A helical minibinder against a transposase zinc finger

The starting design is a 74-residue minibinder whose three helices sit against the strands of its target, the zinc finger of transposase IS204/IS1001/IS1096/IS1165. All structures and binding outcomes here are computed predictions, not laboratory measurements.

Target: MDSVISSLGGNYTISRIQNKEGMIVYHIGSELDELECPYCGRKTGKVHSYHSREIQDLPVSNQKTILIVATRKMQCLNQECSHKYFSEQHPFATSNARKTNRLVDRILKMSSEVSSVCSSKLLKGENISVGKSTICSMLKKNACNCG

Starting design: GEEDLEGARDAIFWLMFQAQIGNDEAIRDPLDVFESPDQRRALREAAEEARRRYGGESERIREAFDRLLRILSQ

Predicted complex (target, then binder):
Amino acid sequence: MDSVISSLGGNYTISRIQNKEGMIVYHIGSELDELECPYCGRKTGKVHSYHSREIQDLPVSNQKTILIVATRKMQCLNQECSHKYFSEQHPFATSNARKTNRLVDRILKMSSEVSSVCSSKLLKGENISVGKSTICSMLKKNACNCG
Amino acid sequence: GEEDLEGARDAIFWLMFQAQIGNDEAIRDPLDVFESPDQRRALREAAEEARRRYGGESERIREAFDRLLRILSQ
């Protein structure tokens, strides 16, 4: 078992690992059969639809690392709940994110010390793919002039 | 249609995960999502693709998809 996945929290397991030149792809999913509705707190095992998410993580063995995460949209079974559906949340990334929380933290730490252009180049040297405009968007509260 | 097939492929990805961790009961879970004839055809197509591509790599994957395809052929 790769210790990287154990550090992502929750009950996640690797189903498949693909090694490509310069890149590692982990196919992962949660072992939980039931998920708690974030709006009412009731558990449900009823799946509405299946999805997958591609999420970049910190490099493993000096290789760019991609997680392909099996993700479910659940149907809340509580008829009194104000929401009929909710998406499975993963503890290592926010909703709709394309990067893990820890990768975002690394990018922000680097970018707090150098310009977004410089940060993008240095991070690419560490096998982290992020563009200047994305970094500027992440930093917008820090008066980043992405010029 | 094409949207059904994309969803079916994601469901089959989920099933490969479940098969590899030994959750044999999960094989039927997508049937409650793919109920219409068009949806069942999409699920069958996705399962056949995955069985062909990955069935040689894992006995659990092969056996799970053989079971699912048998159910879908009823």

The binder's first helix supplies most of the interface. Its Asp10 hydrogen-bonds to target Ser52, Phe13 lies against target His27, Ile68 and Ala70, and Gln20 hydrogen-bonds to the backbone of target Ser15. Binder Ala11 and Trp14 gather around target Tyr50 with Pro30 and Val33 of the second helix, while Tyr54 in the third meets target Arg16. Each mutant of the binder is compared with the reference, the best design up to that point.

Proline 30 to isoleucine is predicted to bind far worse. The proline rests against target Tyr50, and the mutant cannot be placed reliably. Exchanging the ring for a branched chain may disturb the local fit in this sequence background.

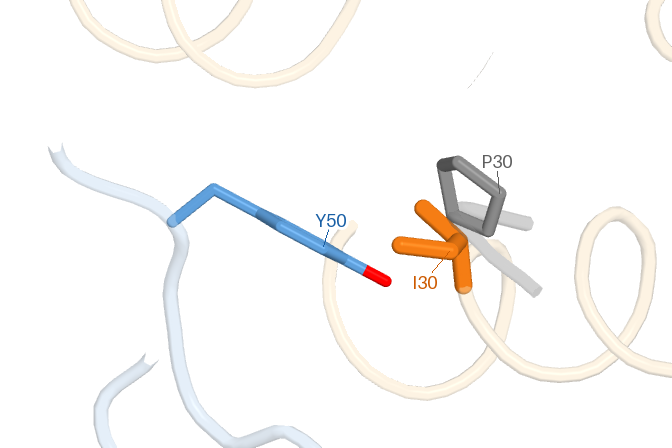
Proline 30 to isoleucine, overlaid on the reference pose, with the old side chain gray, the new one orange and target Tyr50 blue. These views use one predicted model apiece and draw its polar contacts as dashes; the description keeps to bonds found in a majority of the models.

Alanine 11 to serine with isoleucine 21 to glutamine gives a large predicted loss. The original residues, both in the first helix, touch target Tyr50 and Glu31 respectively. Making them polar may weaken that packing, but no dependable structure emerges and neither change is tested alone.

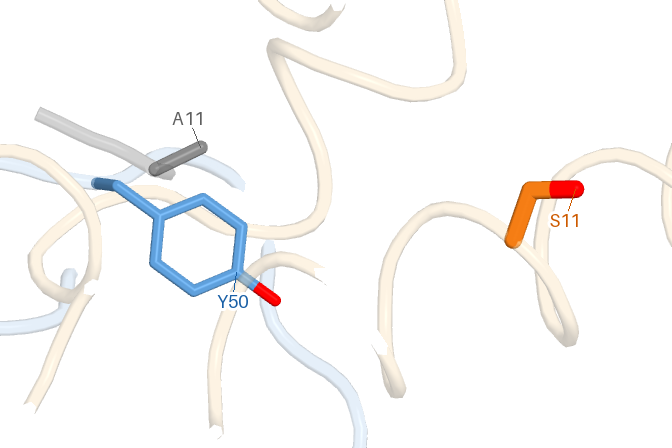
Alanine 11 to serine beside target Tyr50, overlaid on the reference pose.

With alanine 11 to leucine and phenylalanine 17 to leucine, predicted affinity decreases sharply. In the reference, Ala11 meets target Tyr50 and Phe17 spreads over target Thr13, Ser15 and Gly29 through Glu31. The mutant's placement is uncertain; crowding at position 11 or altered packing at 17 could be responsible.

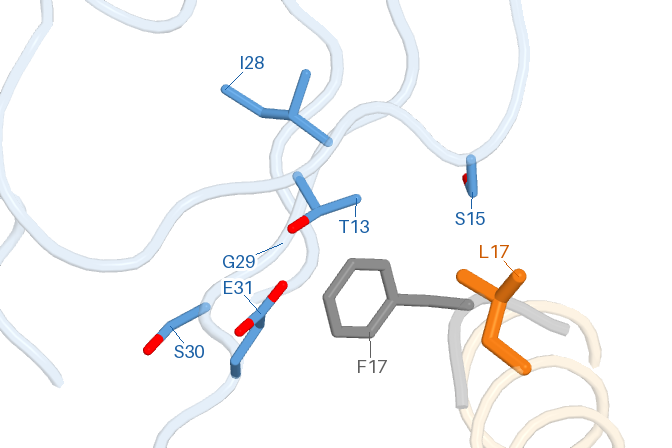
Phenylalanine 17 to leucine near target Thr13, Ser15 and Gly29, overlaid on the reference pose.

Glycine 7 to methionine with phenylalanine 13 to glutamine comes out behind in the prediction. Position 7 merely trades a glancing contact with target Tyr50 for one with Ser49. Phe13 fits against target His27, Ser52, Ile68 and Ala70, whereas glutamine only grazes His27, and binder Asp10 loses its hydrogen bond. Uncovering this partly nonpolar patch is the likelier cause, though the changes are not separated.

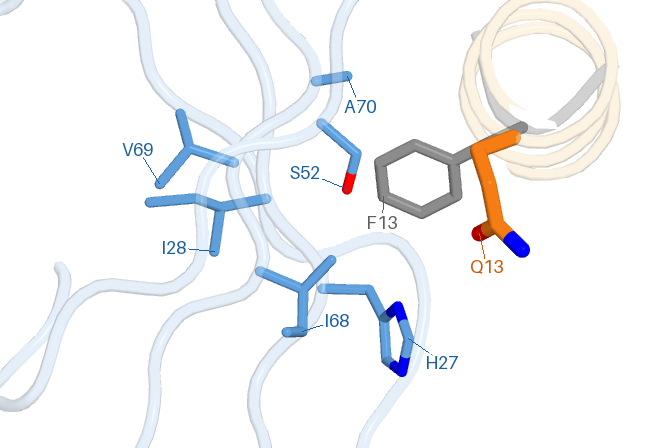
Phenylalanine 13 to glutamine among target His27, Ser52, Ile68 and Ala70.

Glutamine 18 to asparagine with glutamate 57 to methionine is predicted to be strongly deleterious. Binder Gln18 only brushes target Ser30, as Glu57 in the third helix does target Arg16, and the mutant has no trustworthy placement. Lost charge attraction may contribute, but such light contacts explain little.

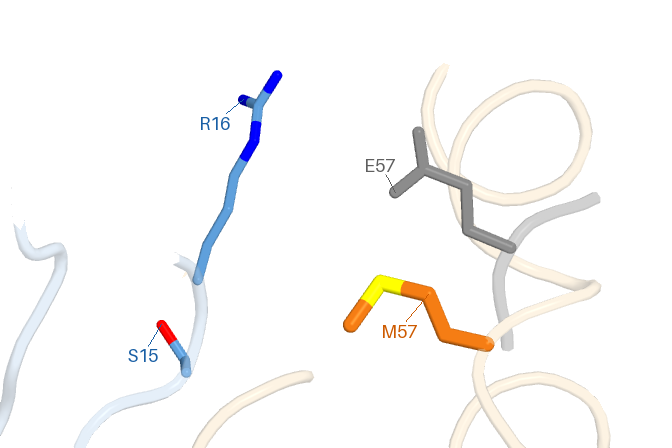
Glutamate 57 to methionine near target Ser15 and Arg16.

Valine 33 to alanine brings a large predicted loss. The valine nestles against target Val47, His48 and Tyr50. The mutant's position is unresolved, and a lone methyl group probably cannot fill that space.

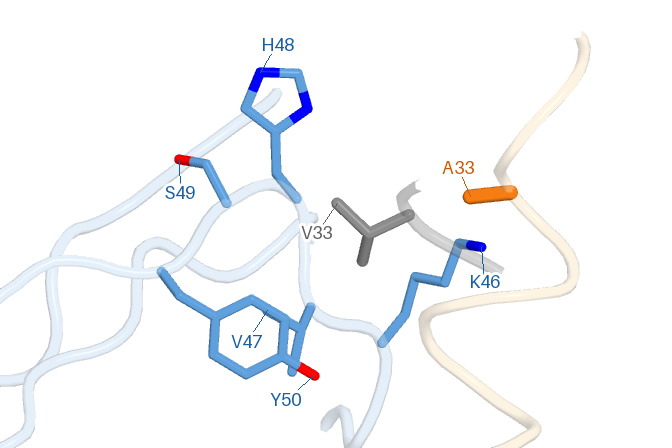
Valine 33 to alanine near target Val47, His48 and Tyr50, overlaid on the reference pose.

Glutamate 25 to arginine is predicted to bind better and becomes the reference. Neither side chain, in the second helix, makes a lasting target contact, so contacts do not explain the gain. The reversed charge might suit the acidic target loop bearing Glu31, Asp33 and Glu34.

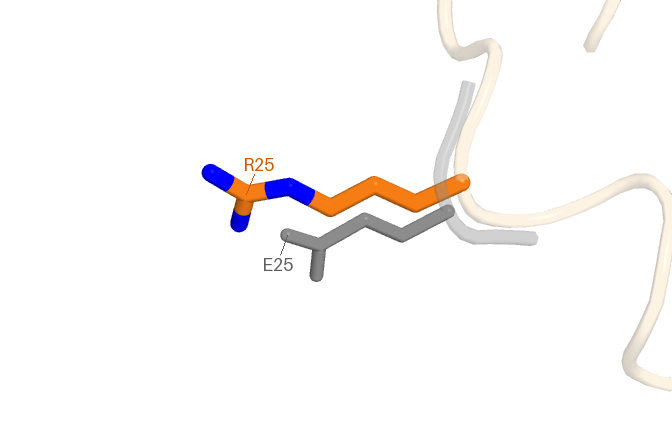
Glutamate 25 to arginine, with no target residue close enough to draw.

Aspartate 29 to glutamate falls far behind in the prediction. Both side chains just skim target Tyr50 from the second helix, yet binder Asp10 loses its hydrogen bond to target Ser52. Since the charge is unchanged, the altered shape may act indirectly.

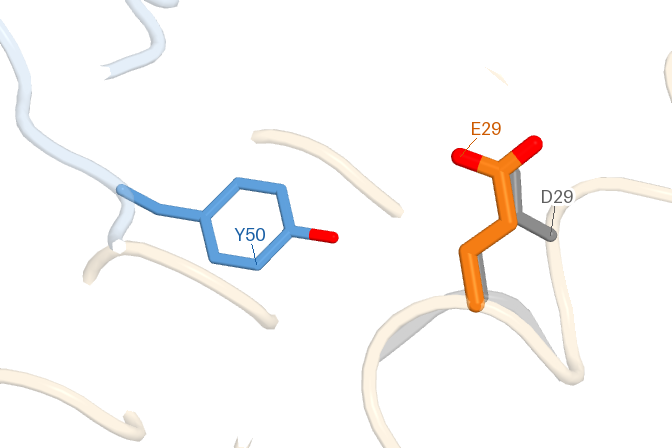
Aspartate 29 to glutamate beside target Tyr50.

Asparagine 23 to serine with proline 30 to isoleucine gives a predicted gain, and both changes are kept. Loop position 23 gives up a faint contact with target Asp33, and isoleucine lies against target Tyr50 as proline did. Binder Met16 now reaches target Arg16 and binder Arg25 reaches target Asp33, although Phe13 leaves target Ser52. The same isoleucine fares badly in the starting design, so its effect appears to depend on Ser23, Arg25 or both.

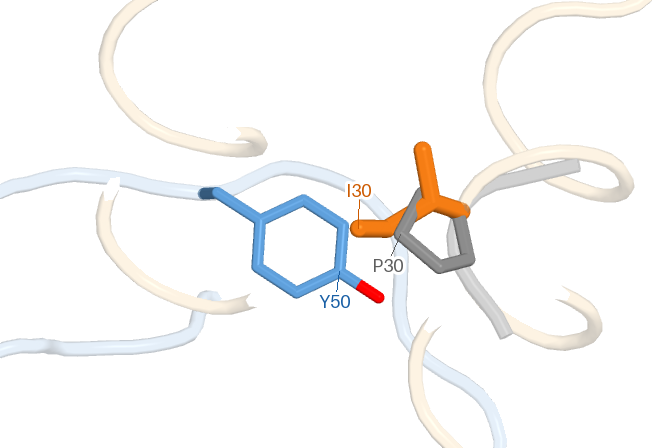
Proline 30 to isoleucine beside target Tyr50.

Methionine 16 to alanine with phenylalanine 17 to leucine is predicted to bind much worse. Alanine loses the contact with target Arg16, and leucine retains only target Ser15 from the ring's broad footprint. The binder shifts, taking its Asp10 and Ala11 off target Tyr50. Trimming both neighbours may leave the first helix poorly located.

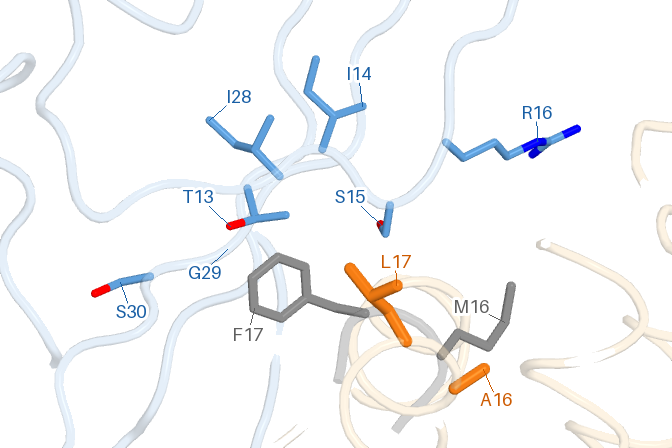
Methionine 16 to alanine and phenylalanine 17 to leucine near target Ser15, Arg16 and Gly29.

For phenylalanine 17 to serine with glutamine 20 to tyrosine, predicted affinity decreases steeply. The changes remove both the ring lying across the target strands and the amide that bonds to the backbone of target Ser15. Either loss could matter, and no credible complex is available to distinguish them.

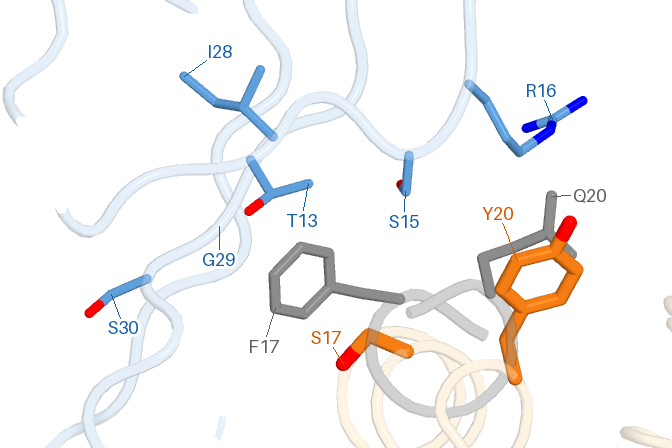
Phenylalanine 17 to serine and glutamine 20 to tyrosine near target Ser15 and Gly29, overlaid on the reference pose.

Phenylalanine 17 to arginine with arginine 25 to asparagine produces a large predicted loss. Arg17 hydrogen-bonds to target Thr13 and the backbone of Gly29 and Ser30. However, Asn25 hardly reaches target Asp33, and binder Met16 and Ile21 lose their contacts with target Arg16 and Thr13. The new bonds may not repay the lost packing and the cost of withdrawing a charge from water.

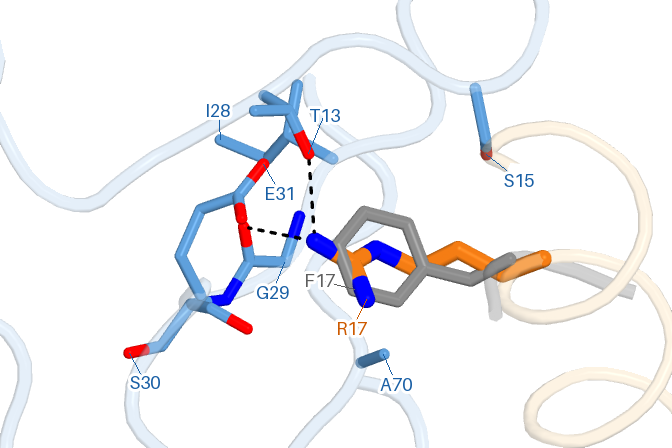
Phenylalanine 17 to arginine near target Thr13, Gly29 and Ser30.

Aspartate 29 to valine is predicted to be highly deleterious. The aspartate's marginal contact with target Tyr50 does not account for this, and the mutant has no settled placement. As glutamate also fares badly, the short acidic side chain may support the binder's own local structure.

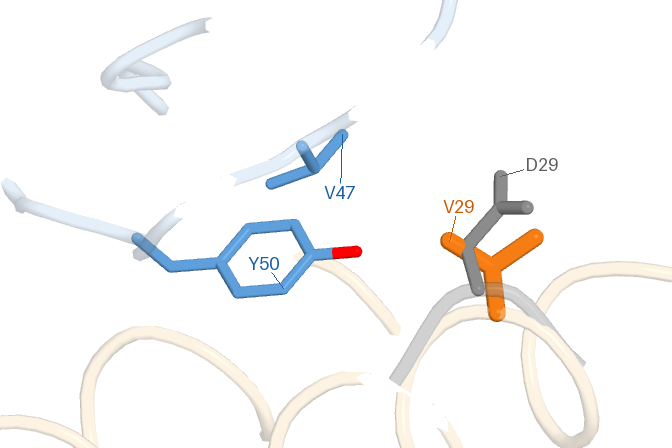
Aspartate 29 to valine near target Val47 and Tyr50.

Aspartate 10 to isoleucine with glutamate 57 to aspartate comes out far behind in the prediction. In the reference, Asp10 lies against target Tyr50 and His51 and bonds to Ser52, while Glu57 now forms a salt bridge with target Arg16. Isoleucine cannot make that hydrogen bond, and aspartate may be too short for the bridge, but the modelled complex is too uncertain to tell which matters.

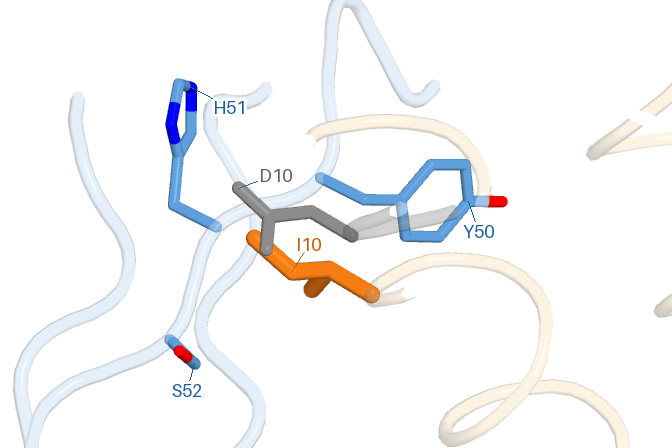
Aspartate 10 to isoleucine beside target Tyr50, His51 and Ser52.

With phenylalanine 17 to valine, predicted affinity increases, and this mutant becomes the reference. Valine keeps target Ser15 and Gly29 while giving up Thr13, Ile28 and Ser30. Binder Phe13 gains target Ser52 and Val69, and binder Trp14 exchanges target Ala70 for Ser30. A compact nonpolar residue may let these aromatic neighbours settle more closely. Leucine, serine and arginine appear here only alongside other changes, so their own effects remain unknown.

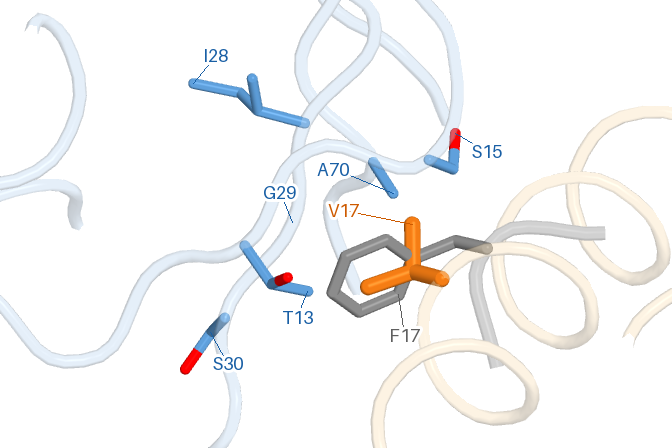
Phenylalanine 17 to valine near target Ser15, Gly29 and Ser30.

Aspartate 32 to leucine with tyrosine 54 to phenylalanine is predicted to be about neutral, and the reference stands. Position 32 loses a slight contact with target Lys46, while either ring at 54 rests on target Arg16, suggesting that the hydroxyl adds little.

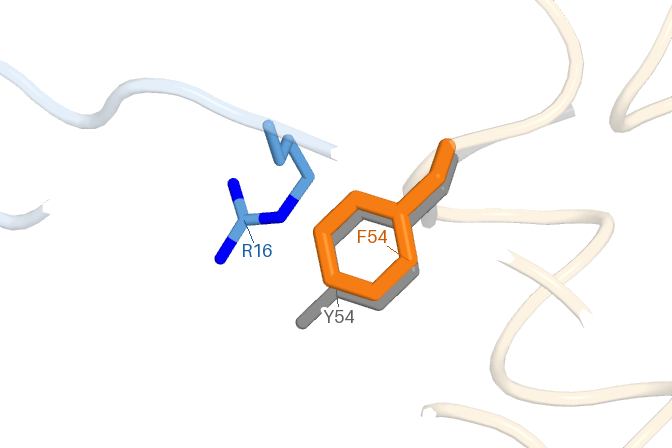
Tyrosine 54 to phenylalanine beside target Arg16.

Glutamate 57 to valine is predicted to bind far worse. Valine still touches target Arg16 but cannot form the salt bridge, and binder Val17 loses contact with target Ser15. Nonpolar contact seems a poor substitute for the charge pair.

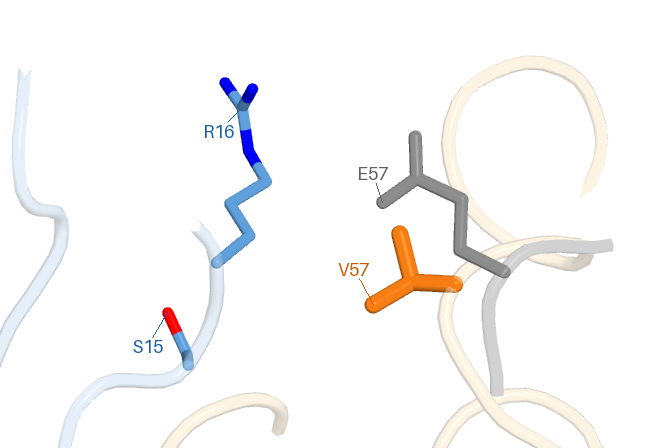
Glutamate 57 to valine near target Ser15 and Arg16.

Valine 33 to glutamate causes a large predicted loss. The valine's packing against target Val47, His48 and Tyr50 gives way to an uncertain placement. Together with the alanine mutant, this suggests a need for nonpolar bulk here.

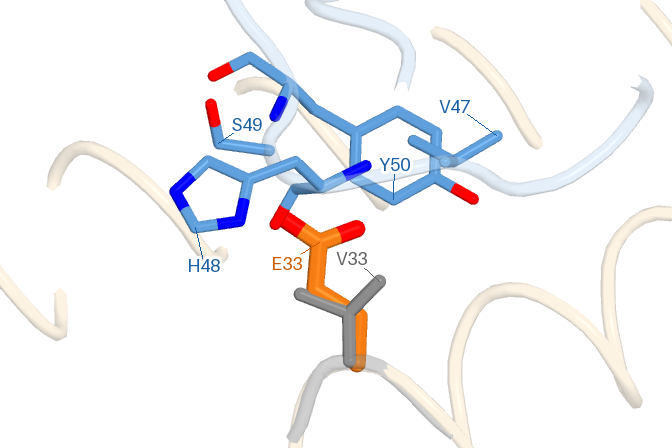
Valine 33 to glutamate near target Val47, His48 and Tyr50, overlaid on the reference pose.

The best design overall carries phenylalanine 17 to valine, asparagine 23 to serine, glutamate 25 to arginine and proline 30 to isoleucine. It is predicted to bind far better than the start, with a confidently modelled interface.

Final design: GEEDLEGARDAIFWLMVQAQIGSDRAIRDILDVFESPDQRRALREAAEEARRRYGGESERIREAFDRLLRILSQ

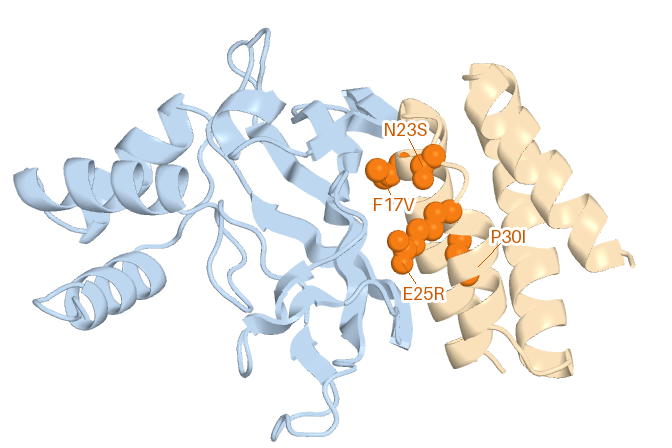
The whole final complex, with the target pale blue, the binder pale orange and side chains that differ from the start as orange spheres.

The predictions favor a binder that surrounds target Tyr50 with nonpolar side chains, here Ala11, Trp14, Ile30, Val33 and Phe34, although isoleucine at 30 depends on its background. Across the strands they favor an aromatic residue at binder position 13 and a compact valine at 17.

Polar contacts complete the favored interface. Binder Asp10 bonds to target Ser52, and binder Gln18 and Gln20 bond to the target backbone at Ser30 and Ser15. Binder Arg25 lies against target Asp33 and bonds to the backbone of Gly45. Target Arg16 is best served by a glutamate at binder position 57, with an aromatic ring at 54.

The predictions argue against shrinking or charging binder Val33, replacing Asp29 with glutamate or valine, and giving up the Glu57 salt bridge. On the weaker evidence of paired changes, they also favor leaving Asp10, Ala11, Phe13, Met16 and Gln20 in place.